User: The target is an ankyrin repeat domain-containing protein from the spotted fever group.

Target sequence: MTVFHTALTAQHFDIAAFLIENGADPNYVTGDNMTYLEICTFLYLNIAMVTKLFAYGANPDILDPDGQMVRQGSNL

Starting antibody Fv, with heavy (HC) and light (LC) chains each numbered sequentially: VH: EVQLVESGGGLVQPGGSLRLSCAASGYTYRHYSINWVRQAPGKGLEWVGDIFIAFDFINYNQNFKDRFTISRDKSKNTAYLQMNSLRAEDTAVYYCARFTRNIIINVFRSYWGQGTLVTVSS VL: DIQMTQSPSSLSASVGDRVTITCRASESISQEDYNFLNWFQQKPGKAPKLLIYSASNLESGVPSRFSGSGSGTDFTLTISSLQPEDFATYYCHQNYNRLWAFGQGTKVEIK

Folding the sequences together gives this model.
Amino acid sequence: MTVFHTALTAQHFDIAAFLIENGADPNYVTGDNMTYLEICTFLYLNIAMVTKLFAYGANPDILDPDGQMVRQGSNL
Amino acid sequence: EVQLVESGGGLVQPGGSLRLSCAASGYTYRHYSINWVRQAPGKGLEWVGDIFIAFDFINYNQNFKDRFTISRDKSKNTAYLQMNSLRAEDTAVYYCARFTRNIIINVFRSYWGQGTLVTVSS
Amino acid sequence: DIQMTQSPSSLSASVGDRVTITCRASESISQEDYNFLNWFQQKPGKAPKLLIYSASNLESGVPSRFSGSGSGTDFTLTISSLQPEDFATYYCHQNYNRLWAFGQGTKVEIK
């Protein structure tokens, strides 16, 4: 579990933003096969962090174990 | 396509316990929450809590946190609401609801079961 | 906890009337240009049905006479020309934080 992941789960979004700005990998895949985009899109609904992740190169097309992307629709 | 079926409601005495089930079917996308929402007779909707399936992350309305527990069985695609120390004011229809919101593509979906009645009466 | 207060608690109106229901959050439920405010309709004996999400986006299959507006703490649901099938209770709902909440509801009765 990365420092960035810990900051997100503790909802310290200012710390999470700082870590991305200072070299944390925006495309890191957690041990539970989650990207940071998924966490910020679905769990916490944090628009500013989603925008920041995109600005620093987050890839919305990374496939999860079920072959699904973060931007796939809700009831497919 | 999306179906949610609550079960486990019934009559129970004050101080008793009851476990409700929410069986889900009809979809494969993993980013959704199962929410428990109750409605006492003639009253409004009250959010009880939820579980985010992909994260196993659970949140509770503080009014219920000491008496109610949310869980799920991955193998059965089923969420549970364990209710303990039941009181007359817990009498309500209990709904489970699937919420999916994807702000990246601006999609929001809300699916509800039919509800299951819990009556707490001596 | 974010308190959601609807006004009025109930109203009676005639078919064809314009109906306005308000919802106030105890603190802002907006981020950037997104409003974490949803409107549900519930008819007697039925589960709630989503009408509007993110304050102003009409759910698929919902008639265009329904509209929503607002931002921050103040939100409005409008039915431009009330129809007999619109007899129901309407709830606002916030999902801004992980402690979601519904308003107390507004019962709309047809005269």
């Amino acid at each position: 579990m990365t420092v960035f992941h810990t900051a997100l789960t503790a909802q310290h979004f200012d710390i999470a933003a700082f870590l991305i700005e200072n070299g944390a990998d925006p495309n890191y895949v957690t041990g539970d096969n989650m990207t940071y985009l998924e966490i910020c899109t679905f769990l916490y609904l944090n628009i500013a962090m989603v925008t920041k992740l995109f600005a620093y190169g987050a890839n919305p097309d990374i496939l999860d174990p079920d072959g699904q992307m973060v931007r796939q629709g809700s009831n497919l | 396509e999306v179906q949610l079926v609550e079960s486990g409601g019934g009559l129970v005495q004050p101080g008793g316990s009851l476990r409700l089930s929410c069986a889900a079917s009809g979809y494969t996308y993993r980013h959704y929450s199962i929410n428990w929402v109750r409605q006492a007779p003639g009253k409004g909707l009250e959010w009880v809590g939820d579980i985010f399936i992909a994260f196993d992350f659970i949140n509770y309305n503080q009014n219920f946190k000491d008496r109610f527990t949310i869980s799920r069985d991955k193998s059965k695609n089923t969420a549970y609401l364990q209710m303990n120390s039941l009181r007359a004011e817990d009498t309500a229809v209990y709904y489970c609801a699937r919420f999916t919101r994807n702000i990246i593509i601006n999609v929001f979906r809300s699916y509800w079961g039919q509800g299951t009645l819990v009556t707490v009466s001596s | 906890d974010i308190q959601m207060t609807q006004s009025p608690s109930s109203l009676s109106a005639s078919v064809g009337d314009r109906v306005t229901i308000t919802c106030r959050a105890s603190e802002s439920i907006s981020q950037e240009d997104y409003n974490f405010l949803n409107w549900f309709q519930q008819k007697p004996g039925k589960a709630p049905k989503l009408l509007i999400y993110s304050a102003s986006n009409l759910e698929s299959g919902v008639p265009s006479r329904f509209s929503g507006s607002g931002s921050g703490t103040d939100f409005t649901l409008t039915i431009s020309s009330l129809q007999p099938e619109d007899f129901a209770t309407y709830y606002c709902h916030q999902n801004y934080n992980r402690l979601w909440a519904f308003g107390q509801g507004t019962k709309v009765e047809i005269k």

Model: All structures here are predicted, and every outcome is inferred from them rather than measured.

User: The first trial is HC R30L. Arg30 forms salt bridges with target Glu38 and Asp64 and hydrogen-bonds to the Asn33 backbone. What happens?

Model: Predicted affinity decreases, so the starting design remains the baseline. Leu30 makes no lasting contact, and the pose shifts. Leucine cannot pair with acidic residues, which probably explains the loss.

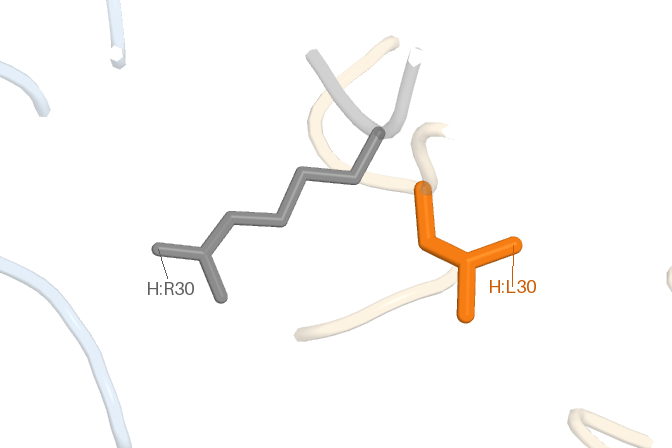
HC R30L, with the old side chain in gray laid onto the new pose and the new one in orange; target residues, blue in close-ups, are too distant to draw. In every panel, a dashed line is a polar contact in that particular model; the discussion ignores those that don't recur across predictions.

User: What about HC I105M? Ile105 rests against target Arg71.

Model: Predicted affinity holds steady, and the edit is not kept. Methionine rests on Arg71 too, so either nonpolar chain seems adequate.

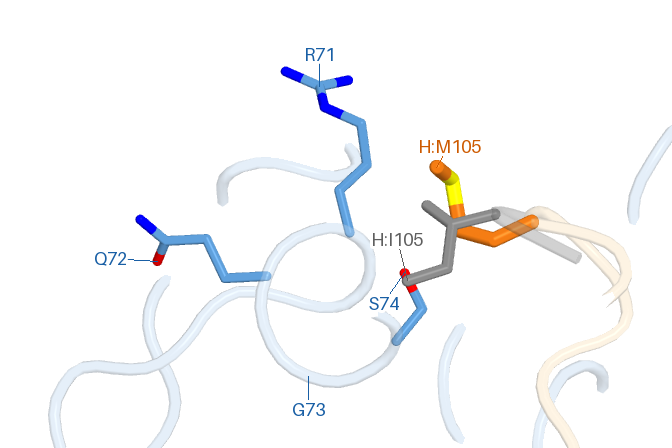
HC I105M beside target Arg71, Gln72, Gly73 and Ser74.

User: HC R30Y puts tyrosine in place of the arginine that pairs with target Glu38 and Asp64. How does it fare?

Model: It is less likely to bind, by the model, and is dropped. No reliable pose emerges, so its contacts are unknown, though losing the positive charge is a plausible cause.

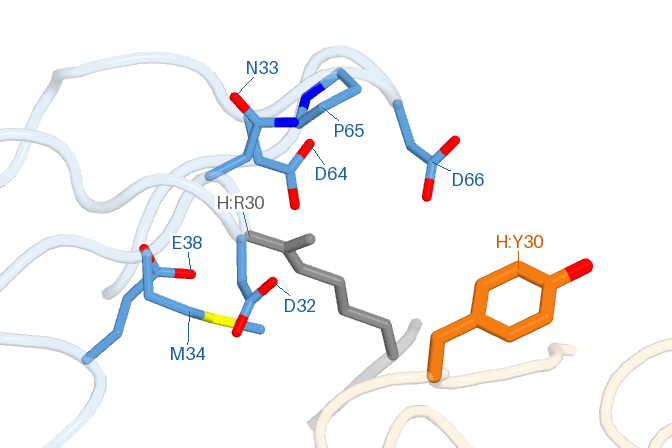
HC R30Y laid onto the earlier pose, near target residues including Asn33, Glu38 and Asp64.

User: And HC Y111T, where Tyr111 only grazes target Asn75?

Model: Expected affinity is about the same, and the baseline stands. Thr111 has no consistent contact, suggesting the ring contributes little.

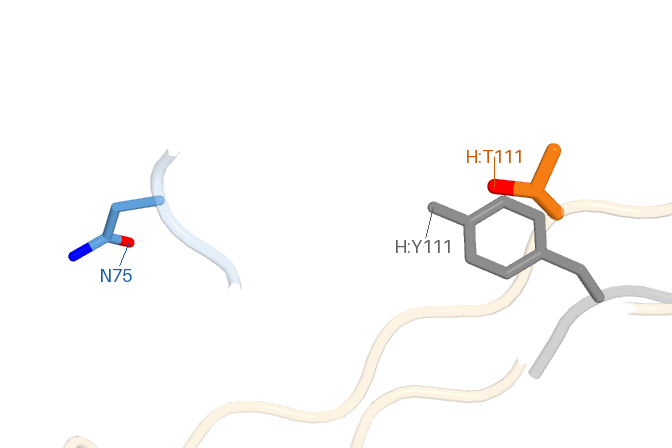
HC Y111T with target Asn75.

User: HC R30H offers histidine to target Glu38 and Asp64, the salt-bridge partners of Arg30. What follows?

Model: This is expected to reduce affinity, so Arg30 stays. The pose moves, and His30 merely brushes Glu38. Histidine is shorter and mostly neutral; all three replacements suggest this acidic patch favors arginine's reach and charge.

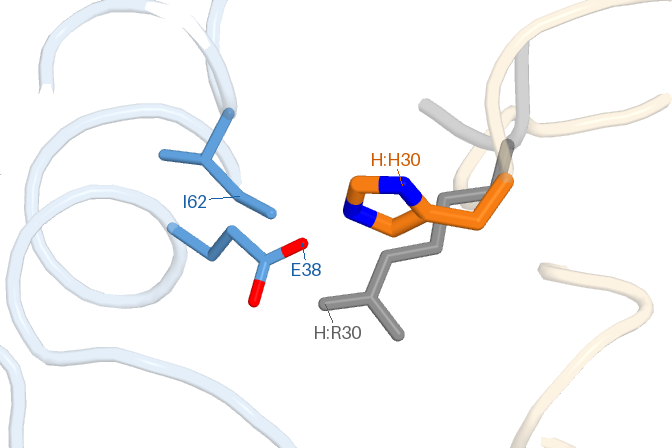
HC R30H near target Glu38 and Ile62, with the old binder laid onto the new pose.

User: What does HC R109T do? Arg109 lies against target Ser74 and Asn75.

Model: Predicted affinity barely moves, and the edit is not adopted. Thr109 sits clear of the target, and the shifted pose trades some contacts for others. Arginine's packing here appears dispensable.

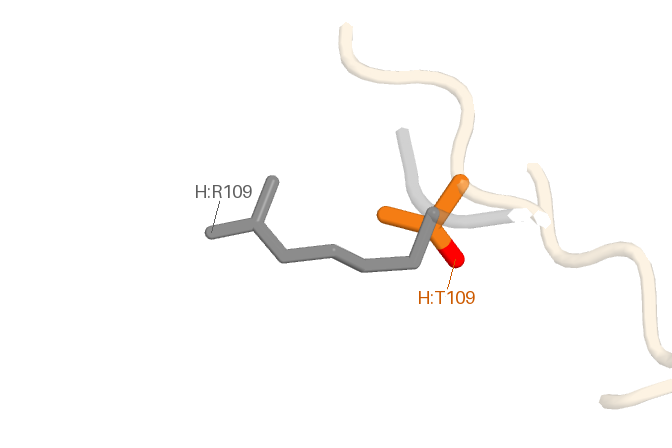
HC R109T, with the old binder laid onto the new pose and no target residue near enough to draw.

User: Next is HC F55L. Phe55 packs against target Met34 and Leu43.

Model: Predicted affinity increases, making this the new baseline. Leu55 keeps Met34 and touches Asp32 in place of Leu43. HC Arg30 loses its Glu38 salt bridge but gains the target's Asp32 backbone and Pro65, while HC Tyr29 reaches target Leu76. A smaller nonpolar side chain may let the binder settle better against the Met34 loop.

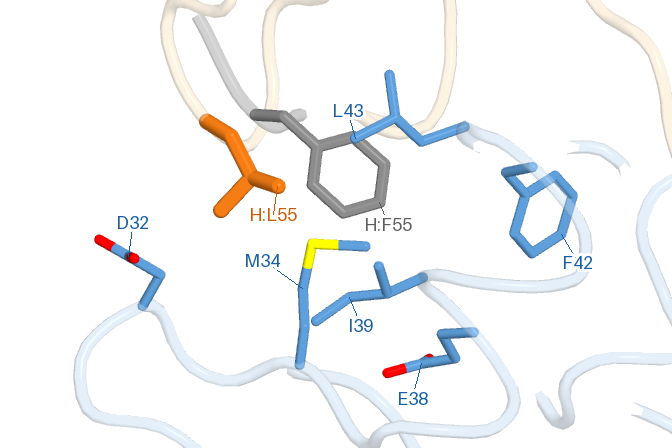
HC F55L among target residues including Asp32, Met34 and Leu43.

User: In this baseline, HC Arg109 leans on target Leu76. What about R109H?

Model: The variant is less likely to bind, by the model, and is set aside. His109 only skims Asn75, and HC Arg30 loses target Asp32 and Pro65. A short, rigid ring may fit poorly beside the target's tail.

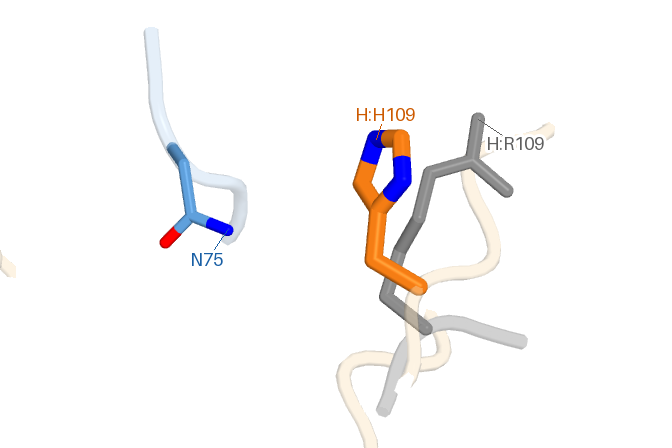
HC R109H near target Asn75, with the old binder laid onto the new pose.

User: And HC R109F, replacing that same Leu76 contact?

Model: Predicted affinity decreases sharply, so Arg109 remains. Phe109 packs on target Met69 in a shifted pose, and HC Tyr29, Arg30 and His31 lose target Leu76, Asp32 and Met34, respectively. Since threonine is tolerated, albeit on the earlier baseline, ring shape seems a likelier problem than lost charge.

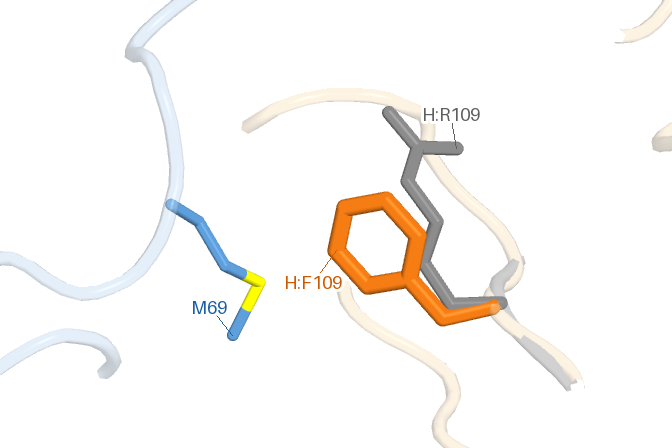
HC R109F near target Met69, with the old binder laid onto the new pose.

User: HC Arg101 touches target Leu45. How does R101H compare?

Model: It is expected to enhance affinity and joins F55L in the baseline. His101 still contacts Leu45, and HC Ile103 gains target Val50. A compact, mostly neutral ring may suit this hydrophobic surface better than a long, charged chain.

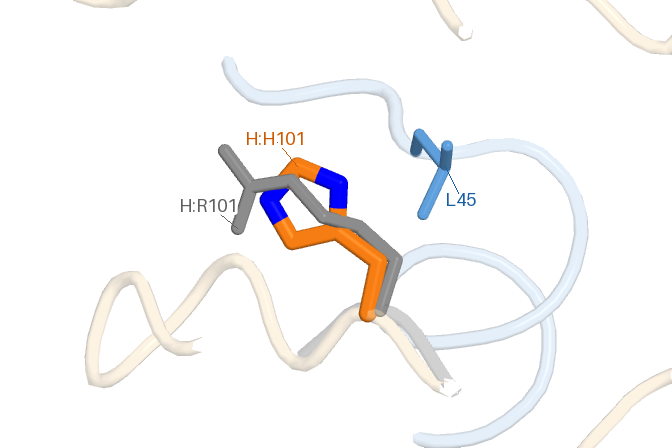
HC R101H against target Leu45.

User: Now HC I103N. Ile103 nestles among target Thr41, Leu45, Asn46, Ile47 and Val50.

Model: The design is far less likely to bind, by the model, and the edit is discarded. Asn103 holds none of those contacts, and the pose changes. Asparagine is similar in size but polar, so this site probably depends on burying a nonpolar group.

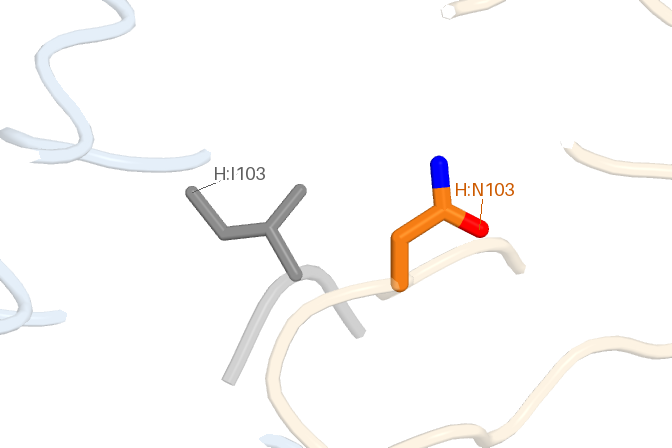
HC I103N, with the old binder laid onto the new pose and no target residue within drawing range.

User: What happens with HC Y29R? Tyr29 currently packs on target Gln68.

Model: Predicted affinity increases, and the edit is carried forward with F55L and R101H. Arg29 keeps Gln68, forms a salt bridge with Asp64 and hydrogen-bonds to the backbones of Met69 and Gln72. It also meets Asn75 through packing and a backbone-to-backbone hydrogen bond. Arginine likely suits this loop because it can engage an acid and several carbonyls at once.

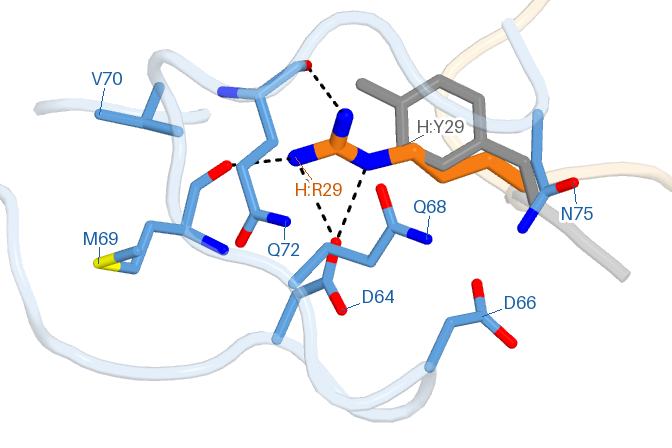
HC Y29R with target residues including Asp64, Gln68, Met69, Gln72 and Asn75.

User: And HC V107L, where Val107 contacts target Leu76?

Model: There is little change in predicted affinity, so Val107 stays. Leucine keeps Leu76 and adds Gly73, while HC His31 loses target Met34. The extra bulk seems tolerated without helping.

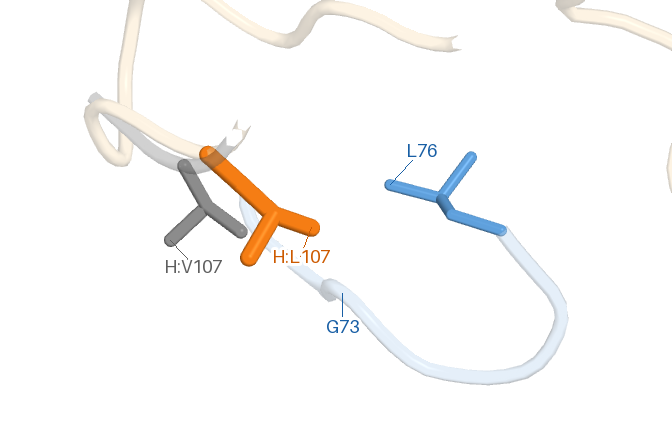
HC V107L beside target Gly73 and Leu76.

User: HC I105E puts an acid where isoleucine rests on target Arg71. What is the result?

Model: The edit is expected to reduce affinity and is left out. Glu105 packs on Arg71 without forming a salt bridge. HC Arg29 loses its bridge to target Asp64, though HC Arg30 gains one to Asp66. With methionine tolerated, this position seems to prefer nonpolar contact to an unpaired charge.

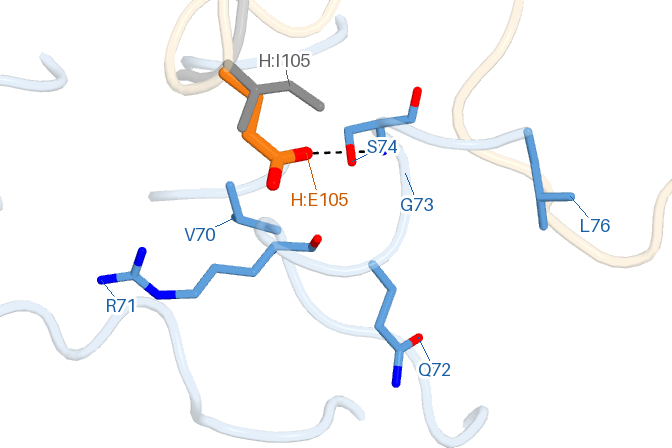
HC I105E near target Val70, Arg71, Gln72, Gly73, Ser74 and Leu76.

User: HC Asn102 packs on target Phe42 and hydrogen-bonds to the Val70 backbone. What about N102I?

Model: Predicted affinity decreases steeply, and the baseline holds. Ile102 touches Phe42, Met69 and Leu76 but cannot make that hydrogen bond. HC Arg29 also loses its bonds to the target's Met69 and Gln72 backbones. Asparagine may position this stretch of the target in a way that added packing cannot replace.

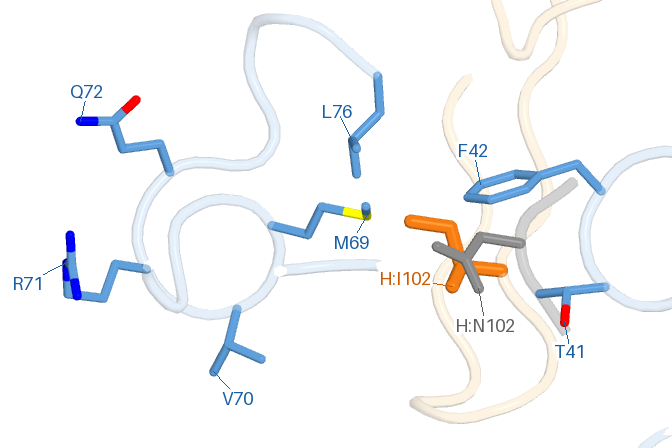
HC N102I among target residues including Phe42, Met69, Val70 and Leu76.

User: How about LC F36M? Phe36 lies on target Leu45.

Model: The design is about as likely to bind, by the model, so Phe36 is retained. Met36 covers Leu45 too, with gains and losses elsewhere. An aromatic ring appears unnecessary.

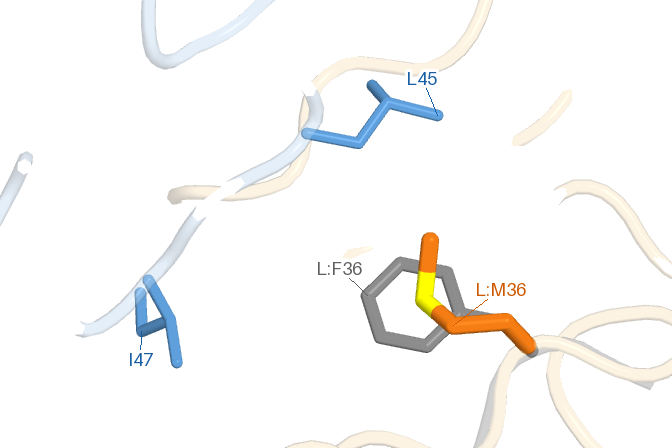
LC F36M near target Leu45 and Ile47.

User: And LC R98V, where Arg98 packs against target Leu43?

Model: Expected affinity stays level, and the edit is not taken up. Val98 touches Tyr44 instead, apparently an even exchange.

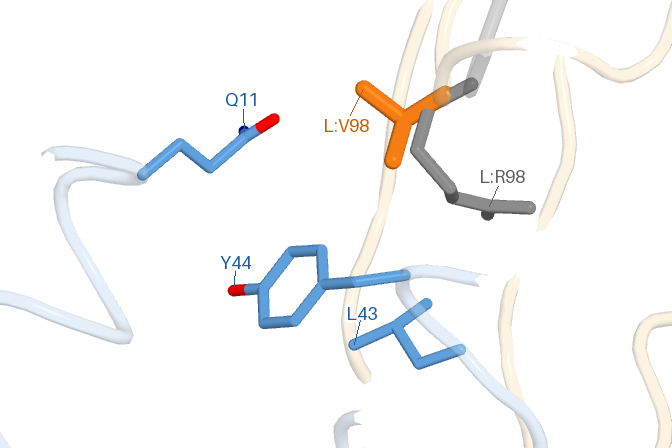
LC R98V with target Gln11, Leu43 and Tyr44.

User: Which design is best overall?

Model: The one with HC Y29R + F55L + R101H. It is far more likely to bind than the start, by the model, and its interface is predicted with confidence.

Final sequence: VH: EVQLVESGGGLVQPGGSLRLSCAASGYTRRHYSINWVRQAPGKGLEWVGDIFIALDFINYNQNFKDRFTISRDKSKNTAYLQMNSLRAEDTAVYYCARFTHNIIINVFRSYWGQGTLVTVSS VL: DIQMTQSPSSLSASVGDRVTITCRASESISQEDYNFLNWFQQKPGKAPKLLIYSASNLESGVPSRFSGSGSGTDFTLTISSLQPEDFATYYCHQNYNRLWAFGQGTKVEIK

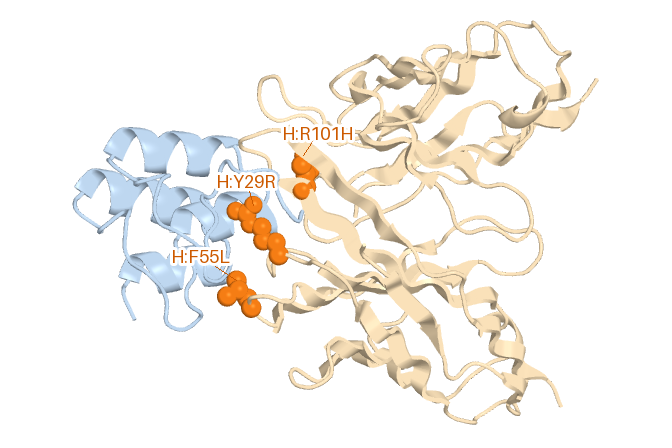
The final complex, with the target pale blue, the binder pale orange and the changed side chains as orange spheres.

User: What does this target want from a binder?

Model: The predictions favor a hydrophobic center with well-placed polar contacts beside it. HC Ile103 and Ile104 cover the target's surface around Thr41, Leu45, Val50 and Phe54, while HC Phe52 and Phe57 cover Leu43 and its neighbors. Of these, only Ile103 is varied, and it appears to need a nonpolar side chain. Nearby, leucine is favored at HC 55 against target Met34, and histidine at HC 101 against target Leu45.

For the acidic residues and exposed backbone of the target's loops, the predictions favor arginine at HC 29 and 30. In the final design, Arg29 pairs with target Asp64, while Arg30 bonds to the Asp32 and Asn33 backbones. HC Asn102 supplies the hydrogen bond to target Val70.

HC 107 and 111 and LC 36 and 98 tolerate the replacements tried, without predicted gain. The predictions argue against leucine, tyrosine or histidine at HC 30, a nonpolar residue at HC 102, a polar one at HC 103, an acid at HC 105 and rings at HC 109.